The target was the LpdD-like chaperone-like domain-containing protein from Paenibacillus.

Target sequence: MSSWKVPEQAIQCRVTAIGRDWLIVLTGGDKESDHHIGAISTIYRDLETEEPQVMTQSIPGHKEHLLTEDMAQEAAQVLNGNITIIAGVHFDHLKKEQIAEVVDASWQVFRSTLYKHLNHN

Starting nanobody, numbered sequentially along the chain: DVQLVESGGGSVQAGGSLRLSCAASGRLSSDYVAAWFRQAPGKEREFVVAIFLSDGDTSYADSVKGRFTISVDNAKDTVYLQMNSLKPEDTAVYYCAAIEFIPGSPRSKFYWGLGTQVTVSS

The predicted pose of the binder on its target:
């Protein structure tokens, strides 16, 4: 049958400045009412070493931490301050090929949104 | 792998202009974002401007809008920053960056130049 693709606008990303820090929320799924937060990652710099540190909280059964951890690392390359990524991307009964499509679409939306919001210092 | 080399920095009086160049050693395909960042002494590195090579869309920091213009020469794989109406607060080391978007999971590759000094005297 024809290849399944992520529906247009089924995945959304919002970047919000909170003072000098950032909140980035990635949401998506078959129905807006079915969206669930599956993971949260925060990246910050250690006060003494200045090395980036990542803290992740995952909801059991969810795999959004695979997105939020790497997205936090990427955002920290181009944004200053503490950065929190929240992700809740859920599509029912996906086959392996469809999961890859969701991951790719999630990255496209995230990157498009992130790099358009760099205008805040 | 892409290597980035900035040039065109220097000293200029306030109100003056400079043009920075960033030559890439490899192809800057449509899968890249090209950007300029800057870092003044004692401050964090800050965003200046980005351009999506896929469609030419741009995003400028508010502090430089209307004064700075990013452009790309695809044939030479070179990114430019035209800086007009320069102010003392524009004094910084300017870094070229290229961000390569790789299909699949976490594969953005960041390439950074070594930077070029811009000094604006009042």
């Amino acid at each position: 049958m024809s290849s399944w693709k992520v529906p247009e606008q089924a995945i959304q990303c919002r970047v919000t400045a909170i003072g000098r820090d950032w909140l980035i929320v990635l949401t998506g799924g078959d129905k807006e009412s079915d969206h669930h937060i599956g993971a949260i990652s925060t990246i910050y710099r250690d006060l003494e070493t200045e090395e980036p540190q990542v803290m992740t909280q995952s909801i059991p059964g969810h795999k959004e931490h695979l997105l939020t951890e790497d997205m936090a690392q990427e955002a920290a390359q181009v944004l200053n301050g503490n950065i929190t990524i929240i992700a809740g991307v859920h599509f029912d009964h996906l086959k392996k090929e469809q999961i890859a499509e969701v991951v790719d679409a999630s990255w496209q939306v995230f990157r498009s949104t992130l790099y358009k919001h760099l205008n805040h210092n | 792998d892409v290597q980035l080399v900035e040039s065109g920095g220097g000293s200029v009086q306030a109100g003056g202009s400079l043009r920075l160049s960033c030559a890439a050693s490899g192809r800057l395909s449509s899968d890249y974002v090209a950007a300029w960042f800057r870092q003044a002494p004692g401050k964090e590195r800050e965003f200046v401007v980005a351009i999506f090579l896929s469609d030419g869309d741009t995003s400028y920091a508010d502090s430089v809008k209307g004064r700075f213009t990013i452009s790309v020469d695809n044939a030479k794989d070179t990114v430019y920053l035209q800086m007009n109406s320069l102010k003392p607060e524009d004094t910084a080391v300017y870094y070229c960056a290229a961000i390569e978007f790789i299909p699949g999971s976490p594969r953005s590759k960041f390439y950074w130049g070594l930077g070029t000094q811009v000094t604006v005297s009042s």

Every structure and binding effect described here was a computational prediction, not a measurement.

The first variant, with glycine in place of the binder's Ser59 (CDR2) and proline in place of Ser108 (CDR3), likely favored complex formation. Ser59 had rested against the target's Lys116, which glycine only grazed. Proline gave up the serine's hydrogen bonds to the target's Glu74 and Arg111 and lay against Glu74 instead. Among other shifts, the binder's Phe47, Ala50 and Asp62 gained contacts with the target's Val78, Tyr115 and Asn119, respectively. This reseating may have outweighed the lost bonds. The variant became the template, the design on which further mutations were made.

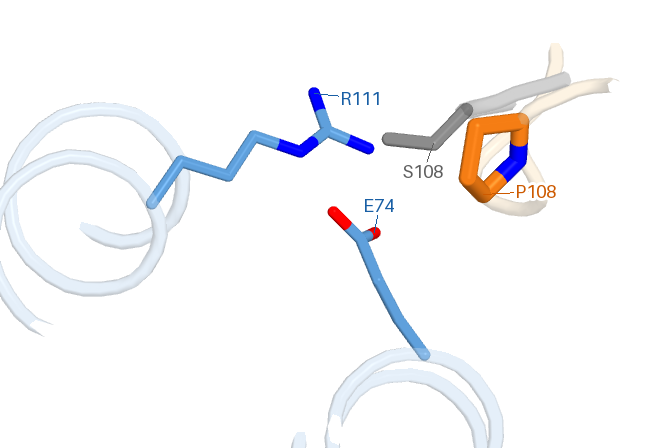
Proline in place of Ser108 near the target's Glu74 and Arg111, with the old side chain gray, the new one orange and target residues blue. Only one of the repeated predictions is pictured each time, with dashes for its possible hydrogen bonds; the description keeps to bonds found in a majority of the models.

Glutamate in place of Phe52 (CDR2) and tryptophan in place of Ile99 (CDR3) strongly destabilized the modelled complex. Both original side chains had leaned on the target's Tyr115, and Phe52 also on Lys116. No reliable binding mode emerged, so a buried charge and excess bulk were only possible explanations. The template was kept.

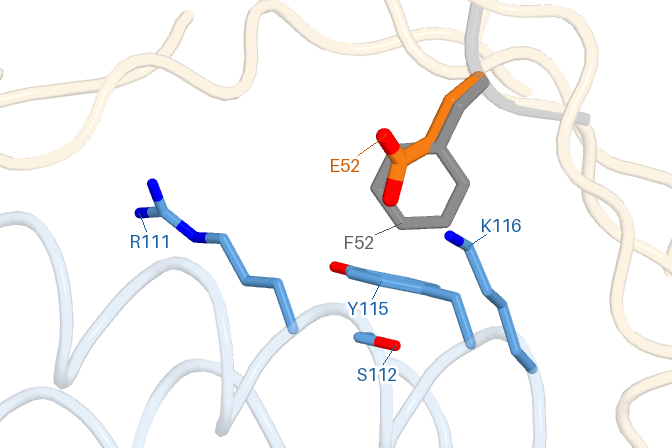
Glutamate in place of Phe52, overlaid on the template's pose, with the target's Arg111, Ser112, Tyr115 and Lys116.

The binder with glutamate in place of Thr58 (CDR2), leucine in place of Phe101 and asparagine in place of Pro108 (both CDR3) was predicted to fall far short of the template. Position 58 stayed peripheral. Leucine kept the phenylalanine's contact with the target's Arg111 but not with Tyr115, which the binder's Ile99 also left. Asparagine restored hydrogen bonds to the target's Glu74 and Arg111, yet these did not rescue the variant, and it was dropped.

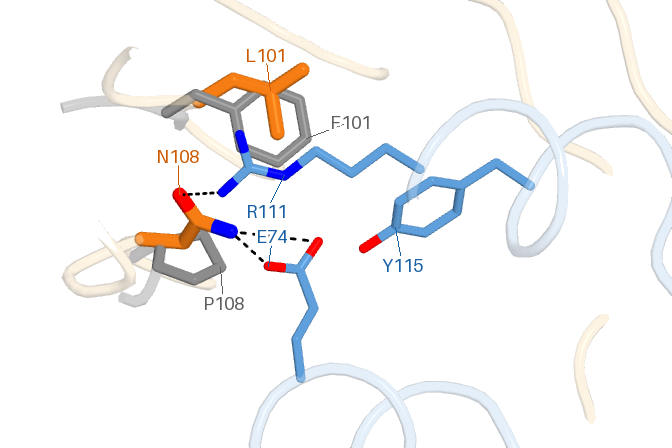
Leucine in place of Phe101 and asparagine in place of Pro108, with the target's Glu74, Arg111 and Tyr115.

Tyrosine in place of Phe52, lysine in place of Phe101 and leucine in place of Phe110 (CDR3) rendered the binder much less sticky toward the target in the prediction. It also docked differently. Tyr52 moved from the target's Tyr115 and Lys116 to Glu74 and Gln77, and Leu110 from Gln77 to Leu118 and Asn119. Lys101 hydrogen-bonded to the target's Ala76 backbone and Asn80, but sat near the like charge of the target's Arg45. The three phenylalanines may together have held the original orientation, and all were retained.

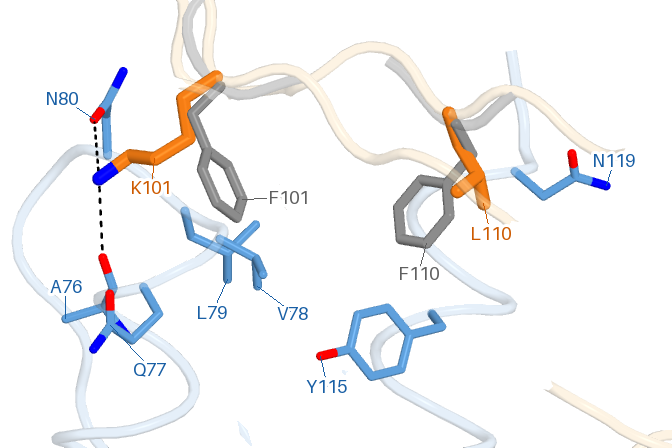
Lysine in place of Phe101 and leucine in place of Phe110, with the template overlaid on the variant's pose near the target's Ala76 to Asn80, Tyr115 and Asn119.

Next to the template, the variant with tyrosines in place of Asp57 and Thr58 in CDR2 was expected to bind far worse. Asp57 had formed a salt bridge with the target's Lys116, while Thr58 had hardly reached that lysine. The variant could not be placed with confidence, perhaps because neither ring could reproduce the short aspartate's charge pairing. It was set aside.

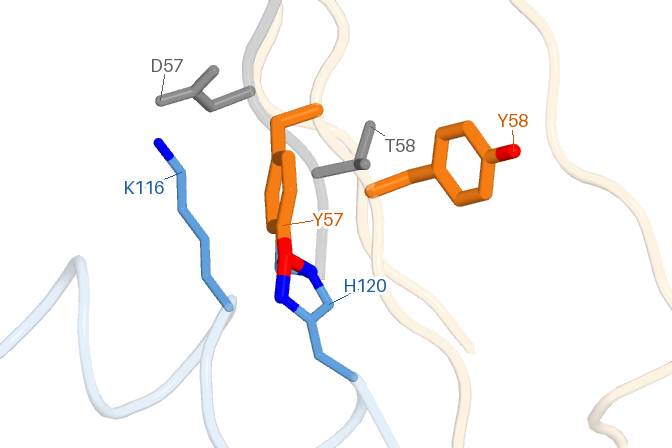
Tyrosines in place of Asp57 and Thr58, with the target's Lys116 and His120.

Once glutamate in place of Asp57 and tyrosine in place of Phe110 were introduced, the predicted interaction weakened sharply. Asp57 had paired with the target's Lys116, and Phe110 had rested on Gln77. The mutations added only a methylene and a hydroxyl, yet no dependable pose remained. At least one site seemed sensitive to exact side-chain shape, and the template stood.

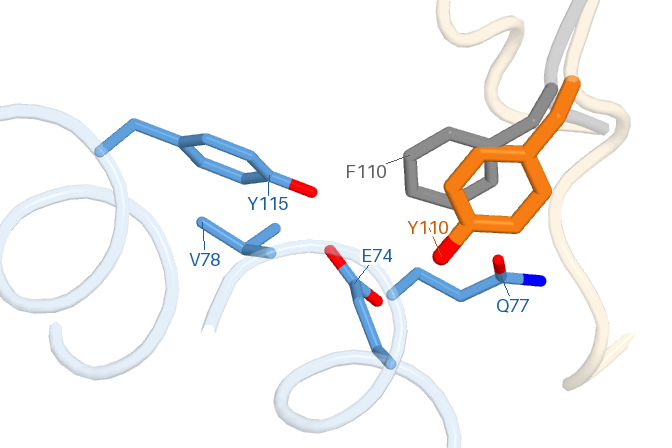
Tyrosine in place of Phe110, overlaid on the template's pose, with the target's Glu74, Gln77, Val78 and Tyr115.

Methionine in place of Asp55 (CDR2) and glutamate in place of Arg107 (CDR3) likely disfavored complex formation by a wide margin. Asp55 had only skimmed the target's Lys116, but Arg107 had formed a salt bridge with the target's Asp70 and touched Gln73. Reversing that charge could have turned attraction into repulsion, though the pose was too uncertain to show it. Neither mutation was kept.

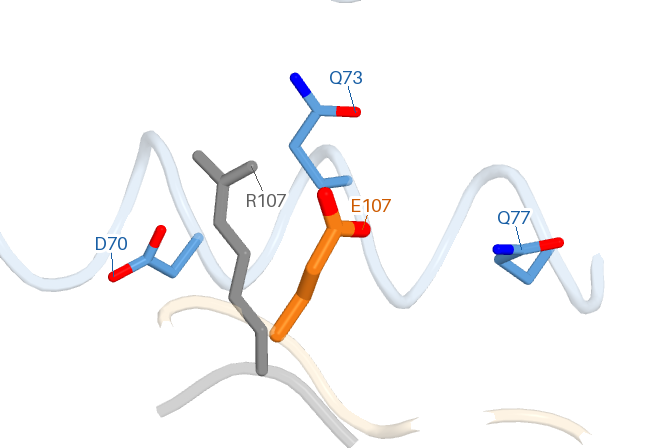
Glutamate in place of Arg107, overlaid on the template's pose, with the target's Asp70, Gln73 and Gln77.

Prolines in place of Phe101 and Ile102, with arginine in place of Pro106, all in CDR3, stabilized the modelled complex. Pro101 and Arg106 touched the target less than their predecessors, but position 102, previously without a steady partner, now lay against the target's Trp107 and Arg111. The binder's Pro108 also reached Trp107, and the Glu100 backbone took over from Pro106 in hydrogen-bonding to Arg111. In the framework, the binder's Arg45 gained a hydrogen bond to the target's Gln77. Adjacent prolines may have stiffened the loop into a shape that compensated for lost contacts with the target's Tyr115. This variant became the template.

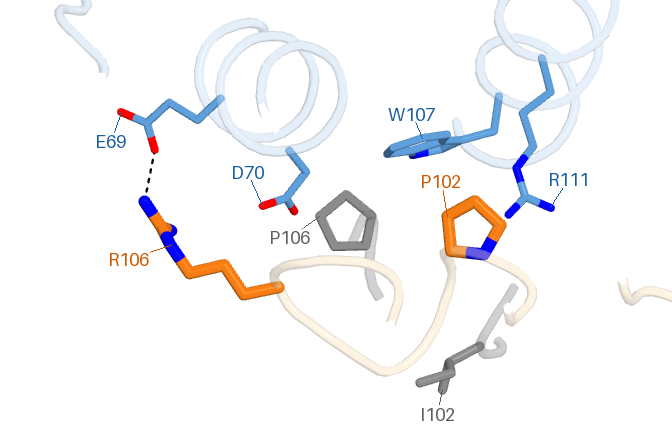
Arginine in place of Pro106 and proline in place of Ile102, with the preceding template overlaid on the variant's pose near the target's Glu69, Asp70, Trp107 and Arg111.

The binder with tryptophan in place of Ala50 and aspartate in place of Phe52, both in CDR2, was predicted to underperform the template badly. Ala50 had fitted against the target's Tyr115, and Phe52 had spanned Arg111, Tyr115 and Lys116. No convincing pose was found. Tryptophan may have overfilled the alanine's space, while aspartate offered little nonpolar surface to replace the ring. The variant was discarded.

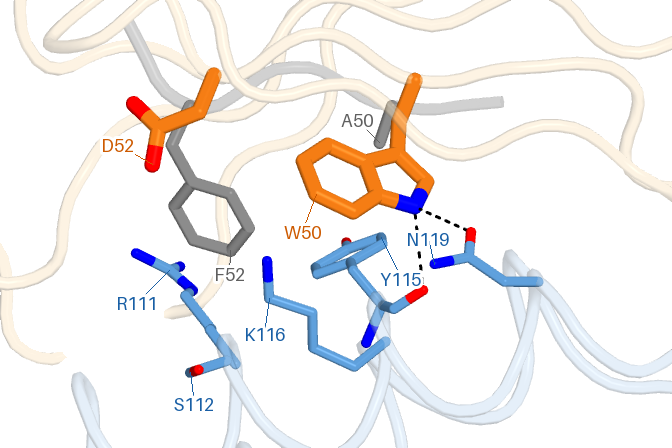
Tryptophan in place of Ala50 and aspartate in place of Phe52, with the target's Arg111, Ser112, Tyr115, Lys116 and Asn119.

Serine in place of Gly59 and proline in place of Arg106 made the modelled binder far less sticky toward the target. Both restored starting residues, yet the complex lost its defined pose. Gly59 had only brushed the target's Tyr115 and Lys116, and Arg106 its Asp70, so contacts did not explain the result. Backbone preferences may have changed with the remodelled CDR3. The template stayed.

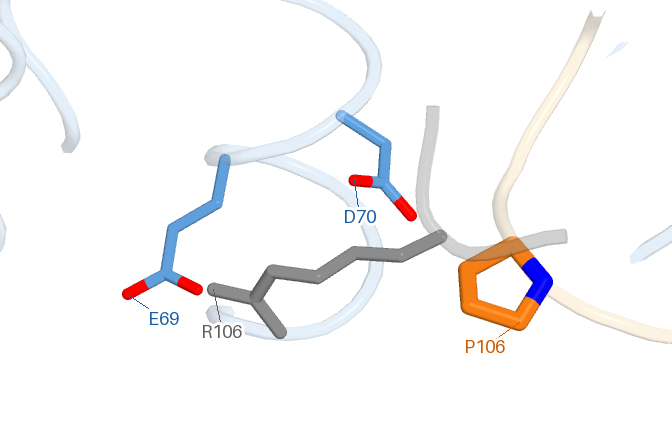
Proline in place of Arg106, overlaid on the template's pose, with the target's Glu69 and Asp70.

Compared with the template, the variant with tyrosine in place of Phe52 and alanine in place of Ser105 (CDR3) was expected to bind much worse. Ser105 had been marginal, near the target's Asp70, whereas Phe52 had covered Arg111, Tyr115 and Lys116. With no trustworthy pose, one could only infer that even a hydroxyl on this ring might be unwelcome. The pair was not adopted.

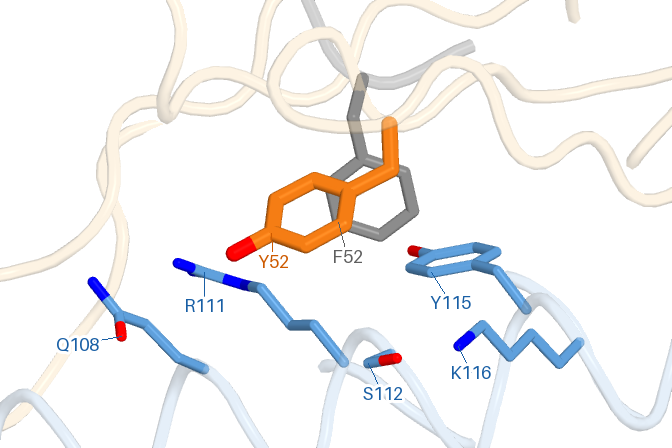
Tyrosine in place of Phe52, with the target's Gln108, Arg111, Ser112, Tyr115 and Lys116.

Once glutamate in place of Thr58 and tryptophan in place of Pro101 were introduced, the computed interaction weakened. Position 58 again hardly met the target. Tryptophan reached the target's Glu74, Trp107 and Arg111, far more than proline had, but the binder's Pro102 lost its contacts and Glu100 its backbone hydrogen bond to Arg111. The large ring apparently gained at its neighbors' expense, and the template was retained.

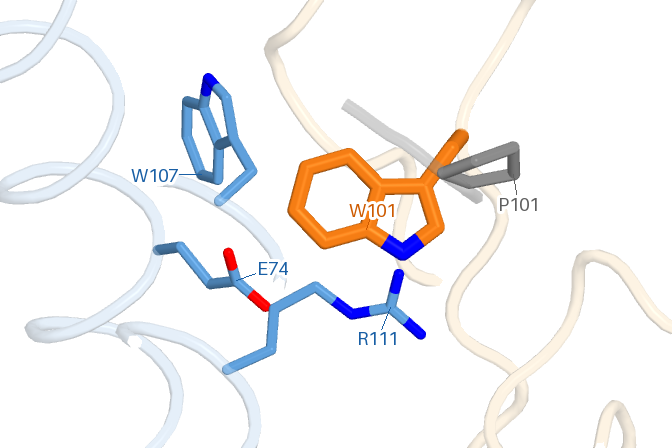
Tryptophan in place of Pro101, with the target's Glu74, Trp107 and Arg111.

Proline in place of Gly59 and glutamate in place of Arg107 likely disfavored complex formation heavily. In this template Arg107 touched the target's Gln73 without a salt bridge, and Gly59 made only glancing contacts. The variant had no credible pose. Glutamate might still have been repelled by the target's nearby Asp70, or proline might have strained the backbone. Both were left behind.

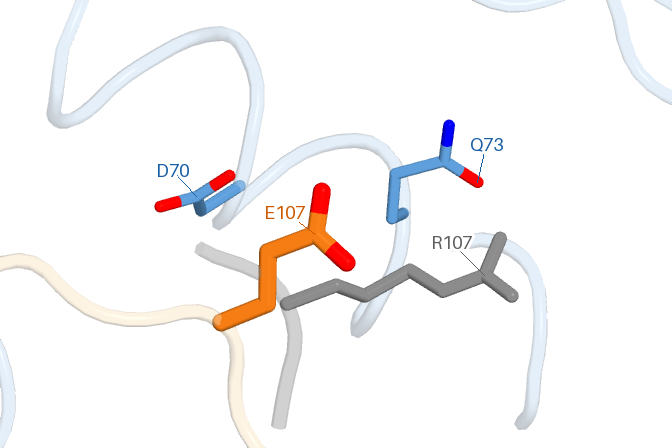
Glutamate in place of Arg107, with the target's Asp70 and Gln73.

Isoleucines in place of Val33 (CDR1) and Pro108 stabilized the predicted complex. Valine had scarcely reached the target's Arg111, whereas the longer isoleucine nestled against both Arg111 and Tyr115. Ile108 kept the proline's contact with the target's Trp107. Fuller nonpolar packing plausibly helped, although the two mutations were not tested apart. This variant became the template.

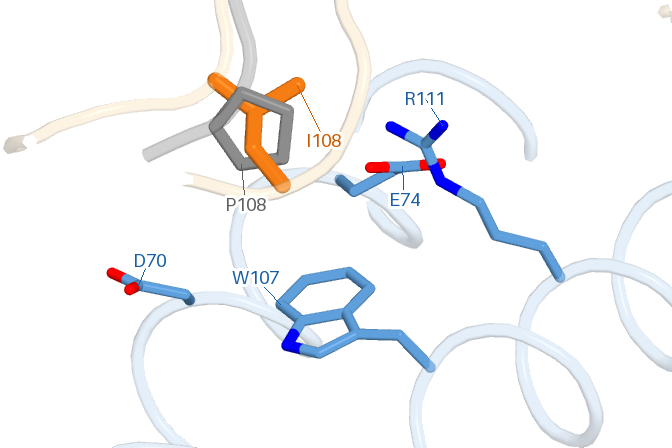
Isoleucine in place of Pro108, with the target's Asp70, Glu74, Trp107 and Arg111.

The binder with glutamine in place of Phe52 and alanine in place of Pro103 (CDR3) was predicted to trail the template by far, and no secure pose was obtained. Pro103 had no lasting target contact but may have shaped the loop. Glutamine probably could not match the flat, nonpolar face that Phe52 had presented to the target's Arg111, Tyr115 and Lys116. The template was unchanged.

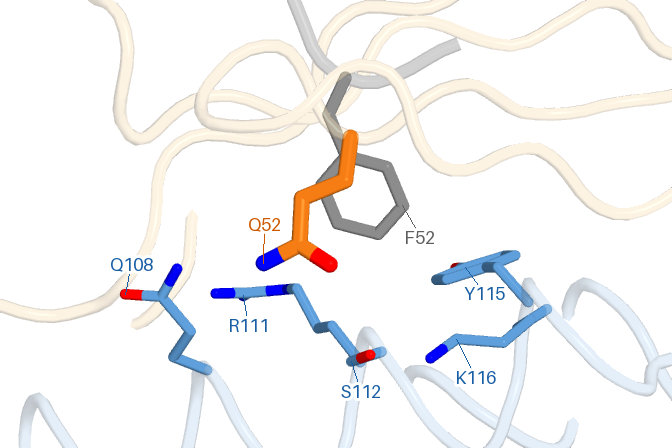
Glutamine in place of Phe52, with the target's Gln108, Arg111, Ser112, Tyr115 and Lys116.

The best design overall carried Ile33, Gly59, Pro101, Pro102, Arg106 and Ile108. It had a confidently modelled interface and was predicted to bind far better than the starting nanobody.

Final sequence: DVQLVESGGGSVQAGGSLRLSCAASGRLSSDYIAAWFRQAPGKEREFVVAIFLSDGDTGYADSVKGRFTISVDNAKDTVYLQMNSLKPEDTAVYYCAAIEPPPGSRRIKFYWGLGTQVTVSS

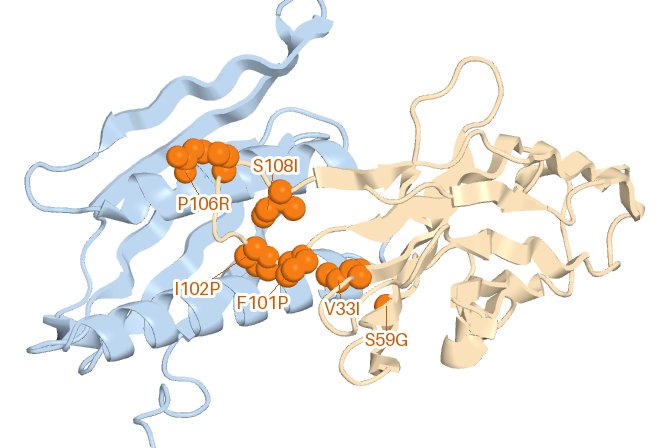
The whole final complex, with the target pale blue, the binder pale orange and side chains that differ from the start as orange spheres.

The predictions favored nonpolar coverage of two target helices. On one, Trp107, Arg111, Tyr115 and Lys116 were met by the binder's Ile33, Phe47, small Ala50, Phe52, Pro102 and Ile108, with Asp57 supplying a salt bridge and Glu100 a backbone hydrogen bond. On the other, Glu74, Gln77 and Val78 were covered by the binder's Phe110, with Phe37 and Phe47 also on Val78. Polar framework residues secured the edges: Glu44 paired with the target's Arg20, Arg45 bonded to Gln77 and Asn80, and Asp62 to Asn119.

The predictions disfavored every variant that replaced Phe52, Asp57 or Phe110, even conservatively, as well as those with an acid at 107 or tryptophan at 50 or 101. Since mutations always came in groups, these were cautions rather than isolated effects. Overall, snug nonpolar side chains and a proline-rich CDR3 were favored over added bulk or side-chain hydrogen bonds from position 108.